Fitting a minibinder to a guanylate kinase surface

A site that mixes exposed hydrocarbon with bare backbone poses two chemical problems at once. Nonpolar side chains need covering, while any amide or carbonyl cut off from water needs a new hydrogen-bonding partner. Our target, guanylate kinase from Bombilactobacillus mellifer, offers such a surface, and the binder is a 94-residue miniprotein. Every structure and outcome here comes from computational prediction of the interface, not from measurement.

Target sequence: MKKIIVLTGTSGVGKTTISHYLAAAYHIPAIITHTTRPPRSQEKNGVDYYFETPASFAQQDLIEQVSYAGYRYGSSIQGLQQAWRHANVASIILDPAGAQKYYERLGQRVLFWFIVADVPVLTQRLQQRGDDAVQLKQRLQSQEFLRDLQVPVTLQSIATIIPNNDWRQTQQQLARLVQPLLAQTD

Starting binder: DEARLESLYERLEAVLAELRRRLRALRARARRRDDRASPGRPGRSSPIMVRLRTQINIAAVFILRIEESGNPSEESPAARAMERRVRAFLASLD

Predicted structure:
Amino acid sequence: MKKIIVLTGTSGVGKTTISHYLAAAYHIPAIITHTTRPPRSQEKNGVDYYFETPASFAQQDLIEQVSYAGYRYGSSIQGLQQAWRHANVASIILDPAGAQKYYERLGQRVLFWFIVADVPVLTQRLQQRGDDAVQLKQRLQSQEFLRDLQVPVTLQSIATIIPNNDWRQTQQQLARLVQPLLAQTD
Amino acid sequence: DEARLESLYERLEAVLAELRRRLRALRARARRRDDRASPGRPGRSSPIMVRLRTQINIAAVFILRIEESGNPSEESPAARAMERRVRAFLASLD
């Protein structure tokens, strides 16, 4: 059975690090998503995003979508099927609302991984990425940050908690989670 | 007013400590079951463990907001509401 790992968690928990590691260590690709934002000079269609017009975005069979900075972003069944042509397990980073849409649409194919880290670790990582004290304070007060600290009630029974305070311990847990998935593909 | 803020801070720290204690106890029990090769739901966390971990982070965020606030009295109503919800949750575990 083909699977989709949905990675969630607030800023600083290491979702991108885990996503890149899944691709590099286990050949679990992140799916390519859609946007109405114009590509930047280095970005390529079908690699970074599927770059859409508003009309072509609306024609996609979207599993979830959000608006950000005046543009729309979303993931589709077609994008997921494209990743599944090359791997039996794919991944995507979503907020909790997007994760709920995936579960509603795809049911038992969804592996809901909720990434957590202790608050001192989160703040240190955000500062290392360039947040100053004002930016950190604004982020800690934001509705997005607080929202992503929580798991919707409907997803709590299927959640896998992945602590990411110590990267080596996280890698060990990822190996235990992934090895059965890769064995099933045979 | 300063004494009231110190009392709130102490209560929030006590709530955070109790959440961490409950999480440690739950993790210790789960490890014993894994040592016995339990065939449970591999890879999924219990709903209680999910809630404990999220409540710990929420409590820690509110404590940090009070510590970093230029006007901590504005944070007090939200922090007291969070404290009430967490204490109700802890009581539900008994």
């Amino acid at each position: 059975m083909k699977k989709i790992i949905v990675l969630t968690g607030t800023s600083g928990v290491g979702k991108t690090t885990i996503s890149h590691y899944l691709a590099a260590a286990y050949h679990i690709p992140a799916i390519i998503t859609h946007t109405t934002r114009p590509p930047r000079s280095q970005e390529k269609n079908g690699v970074d995003y599927y770059f859409e017009t508003p009309a072509s975005f609306a024609q996609q069979d979207l599993i979830e979508q959000v608006s950000y900075a005046g543009y729309r972003y979303g993931s589709s069944i077609q994008g997921l099927q494209q990743a599944w042509r090359h791997a039996n397990v794919a991944s995507i980073i979503l907020d909790p609302a997007g994760a709920q849409k995936y579960y509603e649409r795809l049911g038992q194919r969804v592996l809901f991984w909720f990434i957590v880290a202790d608050v001192p670790v989160l703040t240190q990582r955000l500062q290392q990425r360039g947040d100053d004290a004002v930016q950190l304070k604004q982020r800690l007060q934001s509705q997005e940050f607080l929202r992503d600290l929580q798991v919707p009630v409907t997803l709590q029974s299927i959640a896998t908690i992945i602590p990411n305070n110590d990267w080596r311990q996280t890698q060990q847990q990822l190996a235990r989670l992934v090895q059965p998935l890769l064995a099933q593909t045979d | 007013d300063e004494a009231r803020l110190e009392s709130l801070y102490e209560r929030l720290e006590a709530v955070l400590a109790e959440l961490r204690r409950r999480l440690r106890a739950l993790r210790a029990r789960a490890r014993r079951r894994d040592d016995r090769a339990s065939p449970g739901r591999p890879g999924r966390s219990s709903p209680i463990m999910v809630r404990l971990r999220t409540q710990i982070n929420i409590a820690a965020v509110f404590i940090l907001r009070i510590e970093e606030s230029g006007n901590p009295s504005e944070e007090s109503p939200a922090a007291r509401a969070m404290e009430r919800r967490v204490r109700a949750f802890l009581a539900s575990l008994d």

Below, residues numbered above 100 are the target's, and the rest are the binder's. The binder's Gly43–Ser45 loop runs along target residues Ile158–Ile161, and its second helix stretches from Ile161 past Leu149 to Leu140 and Gln141. Each mutant is made from, and compared with, the current lead, initially the starting design.

Owing to Thr54→Ile and Glu75→His, the complex is predicted to weaken. Thr54, in the second helix, rests against Phe114, Leu149 and Gln150, while Glu75, in the third, grazes Gln141. The mutant has no reliable pose. Isoleucine may crowd a snug site, but either mutation could be responsible.

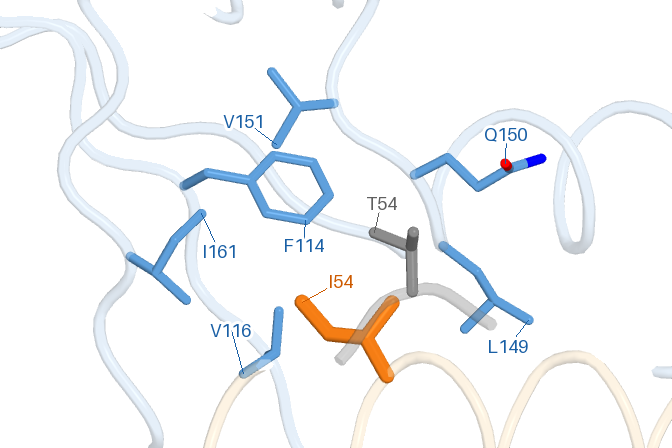
Thr54→Ile near Phe114, Leu149 and Gln150, with the old side chain gray, the new one orange and target residues blue. Each close-up shows one of several predicted models, with close polar atoms joined by dashes; the text follows the consensus of the predictions, so the two can differ.

The Glu75→Met variant is predicted to bind much less strongly. Methionine removes a carboxylate that could accept a hydrogen bond from Gln141. That may matter, but so light a contact hardly explains so large a loss, and the mutant cannot be placed with confidence.

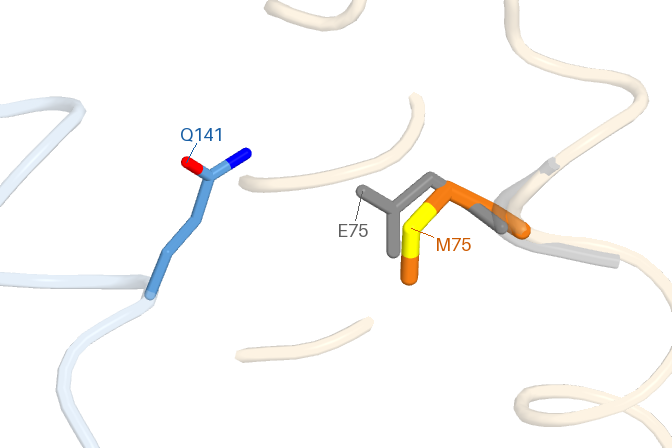
Glu75→Met beside Gln141, laid onto the current lead's pose.

Scoring Ser69→Leu predicts far poorer binding to the target. This loop serine only brushes Lys137, and the mutant's placement is uncertain. The contacts offer little explanation, though a small polar residue may suit the turn better than leucine.

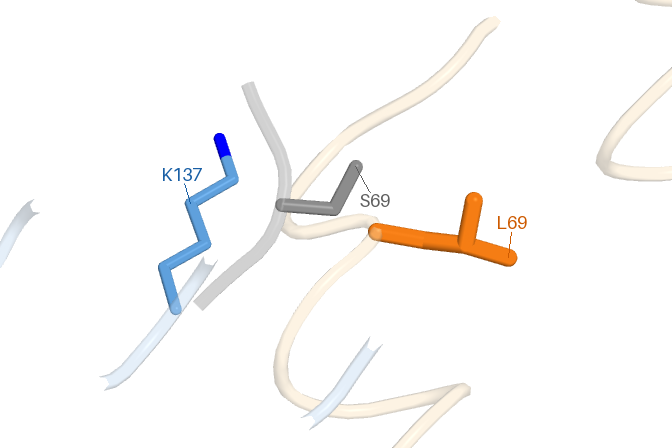
Ser69→Leu beside Lys137, laid onto the current lead's pose.

The predicted outcome of Pro47→Glu is a less stable complex. Pro47 starts the second helix, just within reach of Gln156 and Ser157. Glutamate adds charge and frees the backbone, but without a dependable pose the cause stays open.

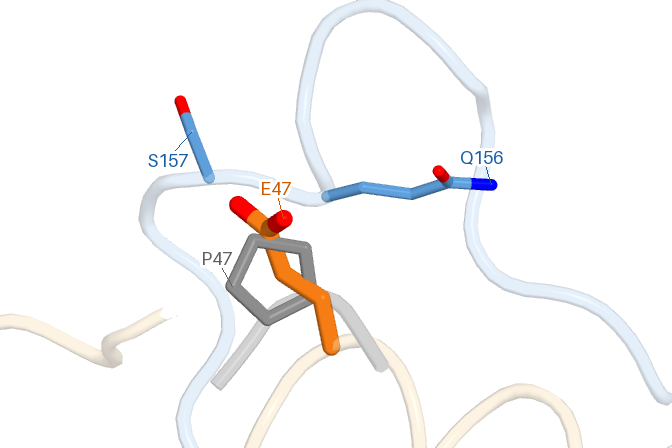
Pro47→Glu near Gln156 and Ser157.

In the Arg65→Lys variant, the binder's modelled hold on the target is far weaker. Arg65 lies against Gln141 from the second helix, and the lysine version finds no convincing pose. Both are cations, so I infer that arginine's reach or flat guanidinium matters beyond its charge.

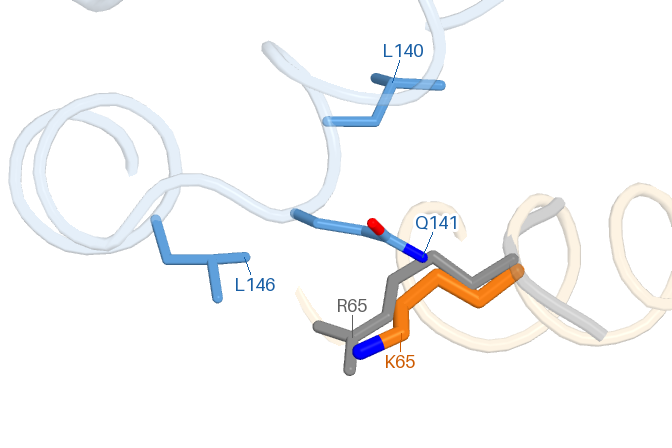
Arg65→Lys near Leu140, Gln141 and Leu146, laid onto the current lead's pose.

Val61→Thr with Glu75→Asp is expected to leave the binder binding much less tightly. Val61 sits loosely among Val119, Leu140, Phe145, Leu146 and Leu149, unpromising company for a hydroxyl, and aspartate has less reach toward Gln141. Either could hurt, and no trustworthy pose emerges to separate them.

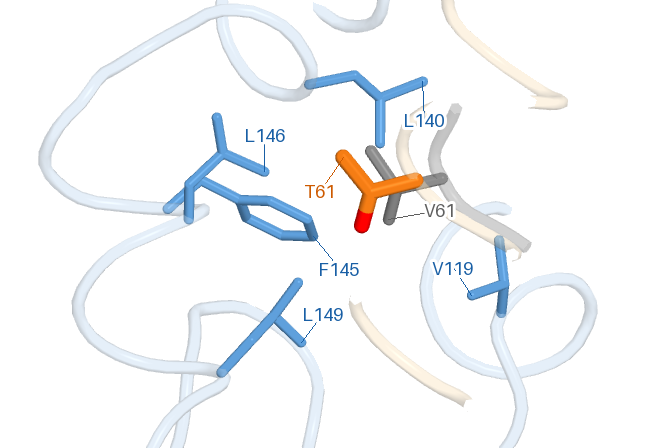
Val61→Thr among Val119, Leu140, Phe145, Leu146 and Leu149, laid onto the current lead's pose.

With Ser45→Arg and Arg65→Leu, the complex is expected to weaken. Ser45 pairs backbone to backbone with Ala159, hydrogen-bonds to the Ile161 backbone and lies against that residue. Arginine is much bulkier, while leucine at 65 has no polar group for Gln141. The pose is uncertain, and so is the culprit.

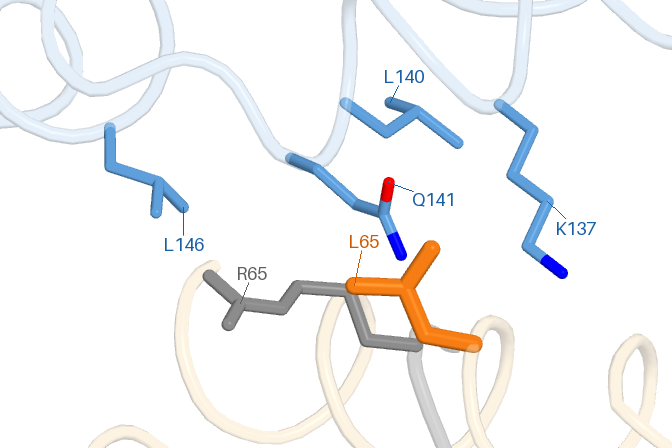
Arg65→Leu near Lys137, Leu140, Gln141 and Leu146.

The Ser45→Phe variant is predicted to bind less strongly, again without a secure pose. This mutation stands alone, and it suggests that serine's small size and hydroxyl suit the close approach to Ile161 better than an aromatic ring does.

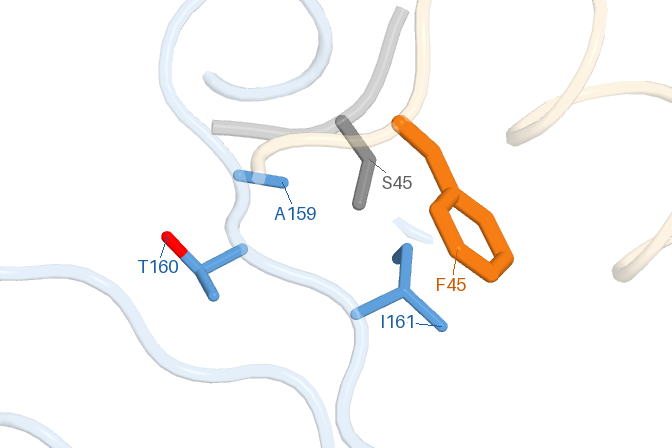
Ser45→Phe beside Ala159, Thr160 and Ile161.

Scoring Ile58→Met points to poorer predicted binding. Ile58 presses on Leu149 and Gln150 from the middle of the second helix, and the mutant's contacts cannot be trusted. Both residues are nonpolar, so isoleucine's compact, branched shape may be what fits.

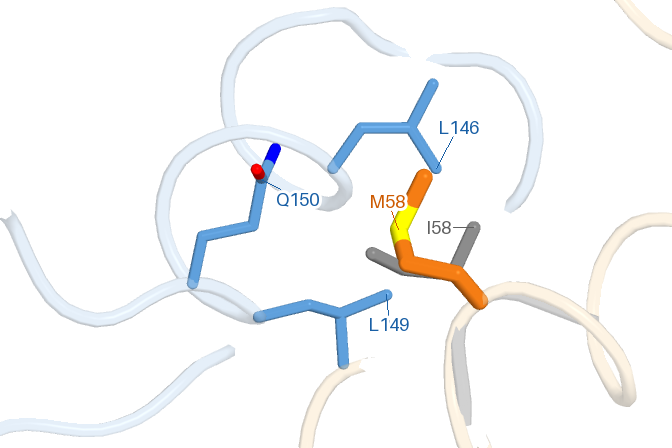
Ile58→Met near Leu146, Leu149 and Gln150.

For Arg53→Val, the predicted outcome is a much more stable complex. Arg53, in the second helix, contacts Ile161; valine keeps that contact and adds Val116. These strand residues form a hydrophobic patch, which a short branched side chain can presumably cover without bringing a charge along. This mutant becomes the current lead.

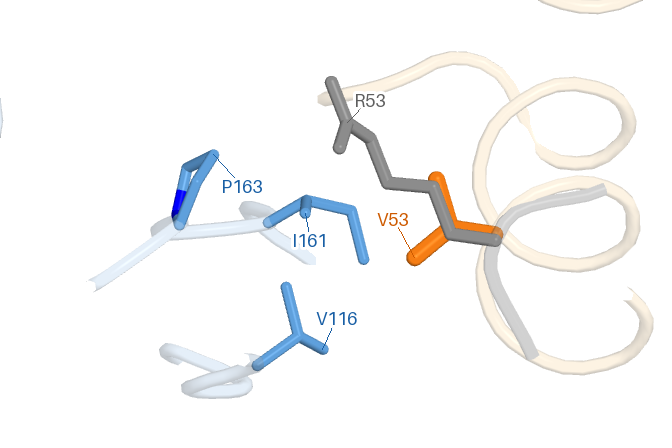
Arg53→Val near Val116, Ile161 and Pro163.

In the variant with Arg51→Ile and Thr54→Ala, the computed hold on the target is far weaker. Arg51 lies along Gln156, and Thr54 now meets Phe114 and Gln150. Isoleucine is a shorter, nonpolar neighbor for the glutamine, and alanine may leave a gap. The pose is unresolved, neither mutation can be singled out, and both are dropped.

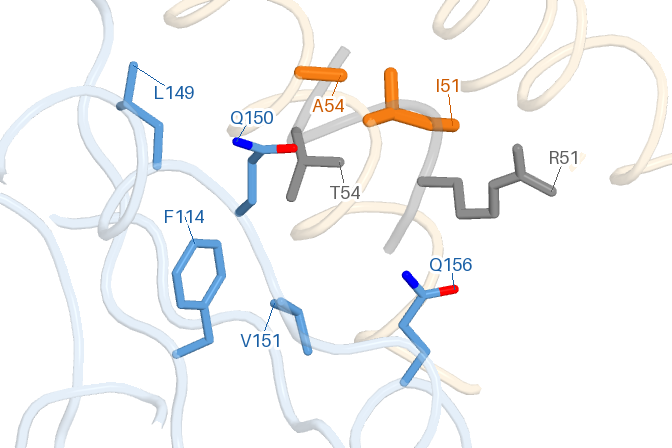
Thr54→Ala and Arg51→Ile near Phe114, Gln150 and Gln156, laid onto the current lead's pose.

Ser46→Asn with Glu68→Ile is expected to leave the binder binding more tightly. Loop position 46 makes no lasting target contact before or after. At the end of the second helix, Glu68 only skims Lys137, whereas isoleucine settles against it, plausibly along the lysine's hydrocarbon stem. Nearby, Val61 gains contact with Leu140, and Phe62 with Leu146. The contacts point toward Ile68, but neither mutation is tested alone. Both join Val53 in the current lead.

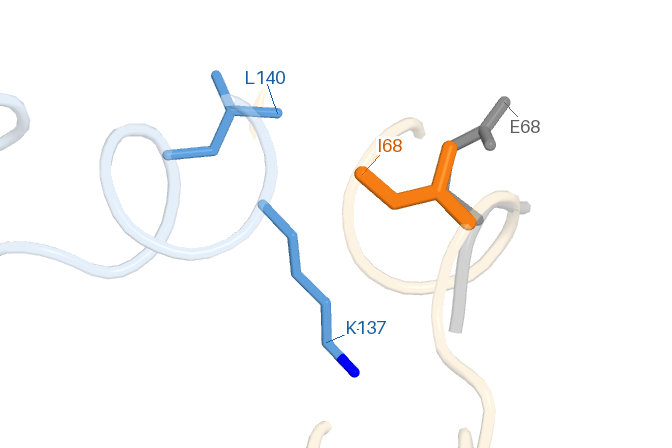
Glu68→Ile near Lys137 and Leu140.

With Met49→Ile and Asn57→His, the modelled complex stays about as stable as before. Both lie in the second helix. Isoleucine mostly loses methionine's contact with Ile161, while histidine keeps asparagine's hydrogen bond to the Ala117 backbone and adds packing on Val116. Val61 also reaches Phe145, and Leu64 reaches Val119. Neither mutation is retained.

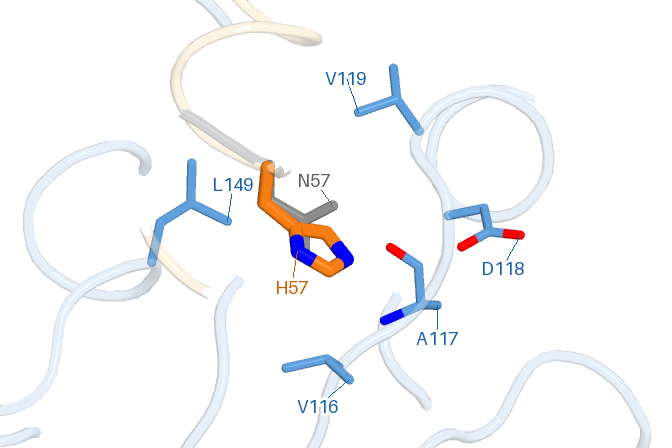
Asn57→His near Val116, Ala117 and Val119.

The variant with Phe62→Leu and Arg65→Trp is predicted to bind less strongly. Leucine loses the ring's contact with Leu146. Tryptophan keeps arginine's packing on Leu140 and Gln141, adds Leu146 and hydrogen-bonds to the Leu140 backbone. Val50 gains Gln156, but Val61 leaves Leu140, and the lead's hydrogen bonds from Asn57 to Ala117 and Glu75 to Gln141 disappear. The pair seems to buy local contacts at the expense of the wider fit.

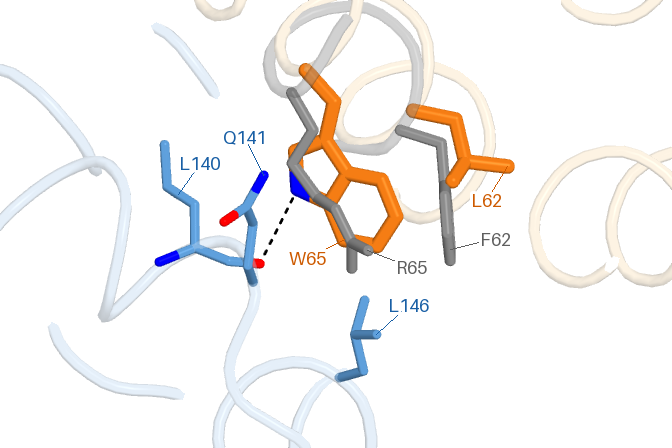
Arg65→Trp and Phe62→Leu near Leu140, Gln141 and Leu146.

Scoring Asn57→His alone predicts essentially unchanged binding. Histidine again bonds to the Ala117 backbone and covers Val116. Val50, Val61 and Leu64 gain contacts, while Thr54 loses Gln150. Either side chain apparently supplies the needed hydrogen bond, and by comparison Met49→Ile looks roughly neutral too. The current lead keeps Asn57.

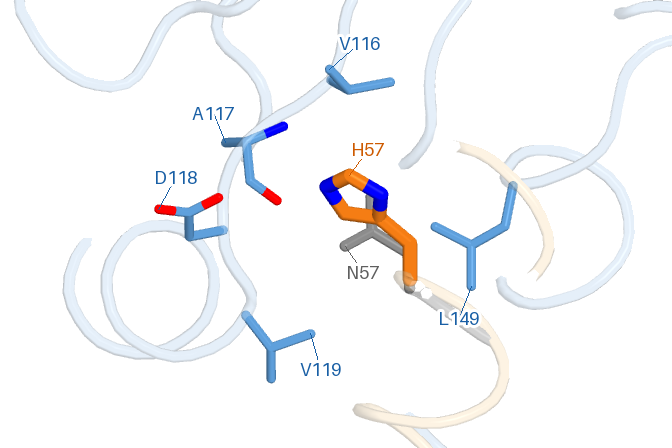
Asn57→His near Ala117, with Val116 and Val119 alongside.

As computed, Pro47→Arg leaves the complex about as stable as it was. Where proline hardly reaches the target, arginine lies on Gln156 and hydrogen-bonds to the Val153 backbone. Asn46 bonds to the backbones of Gln156 and Ala159, and Val50 meets Gln156. However, Gly43, Arg44 and Ser45 lose their respective links to Thr160, Ile158 and Ala159. The loop appears to trade one grip for another, and Pro47 stays.

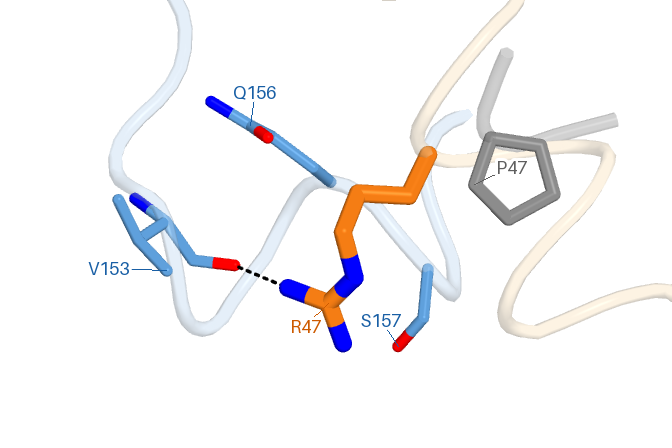
Pro47→Arg near Val153, Gln156 and Ser157.

The best design overall carries Ser46→Asn, Arg53→Val and Glu68→Ile. Its interface is confidently modelled, and it is predicted to bind far better than the start.

Final binder: DEARLESLYERLEAVLAELRRRLRALRARARRRDDRASPGRPGRSNPIMVRLVTQINIAAVFILRIEISGNPSEESPAARAMERRVRAFLASLD

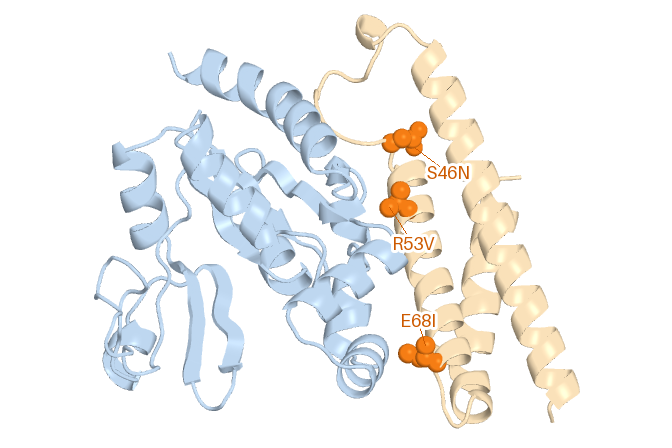
The final complex, with the target pale blue, the binder pale orange and the side chains that differ from the start as orange spheres.

For this target, the predictions favor a nonpolar helical face held by hydrogen bonds to exposed backbone. The clearest preference is for a small branched hydrophobe at 53, over Val116 and Ile161. Ile58, Val61, Phe62 and Leu64 cover the patch formed by Leu140, Leu146 and Leu149, and Ile68 against Lys137 is favored in combination with Asn46. Position 45 seems to need a small polar residue beside Ala159 and Ile161, and position 57 a donor for Ala117, either asparagine or histidine. Arg65 and Glu75 are best kept beside Gln141, as are Arg51 and Thr54 at their own sites, though those two were changed only in paired mutants. The predictions discourage bulk at 45, glutamate at 47, methionine at 58 or 75, lysine at 65 and leucine at 69, and they give little reward for new contacts that displace existing ones.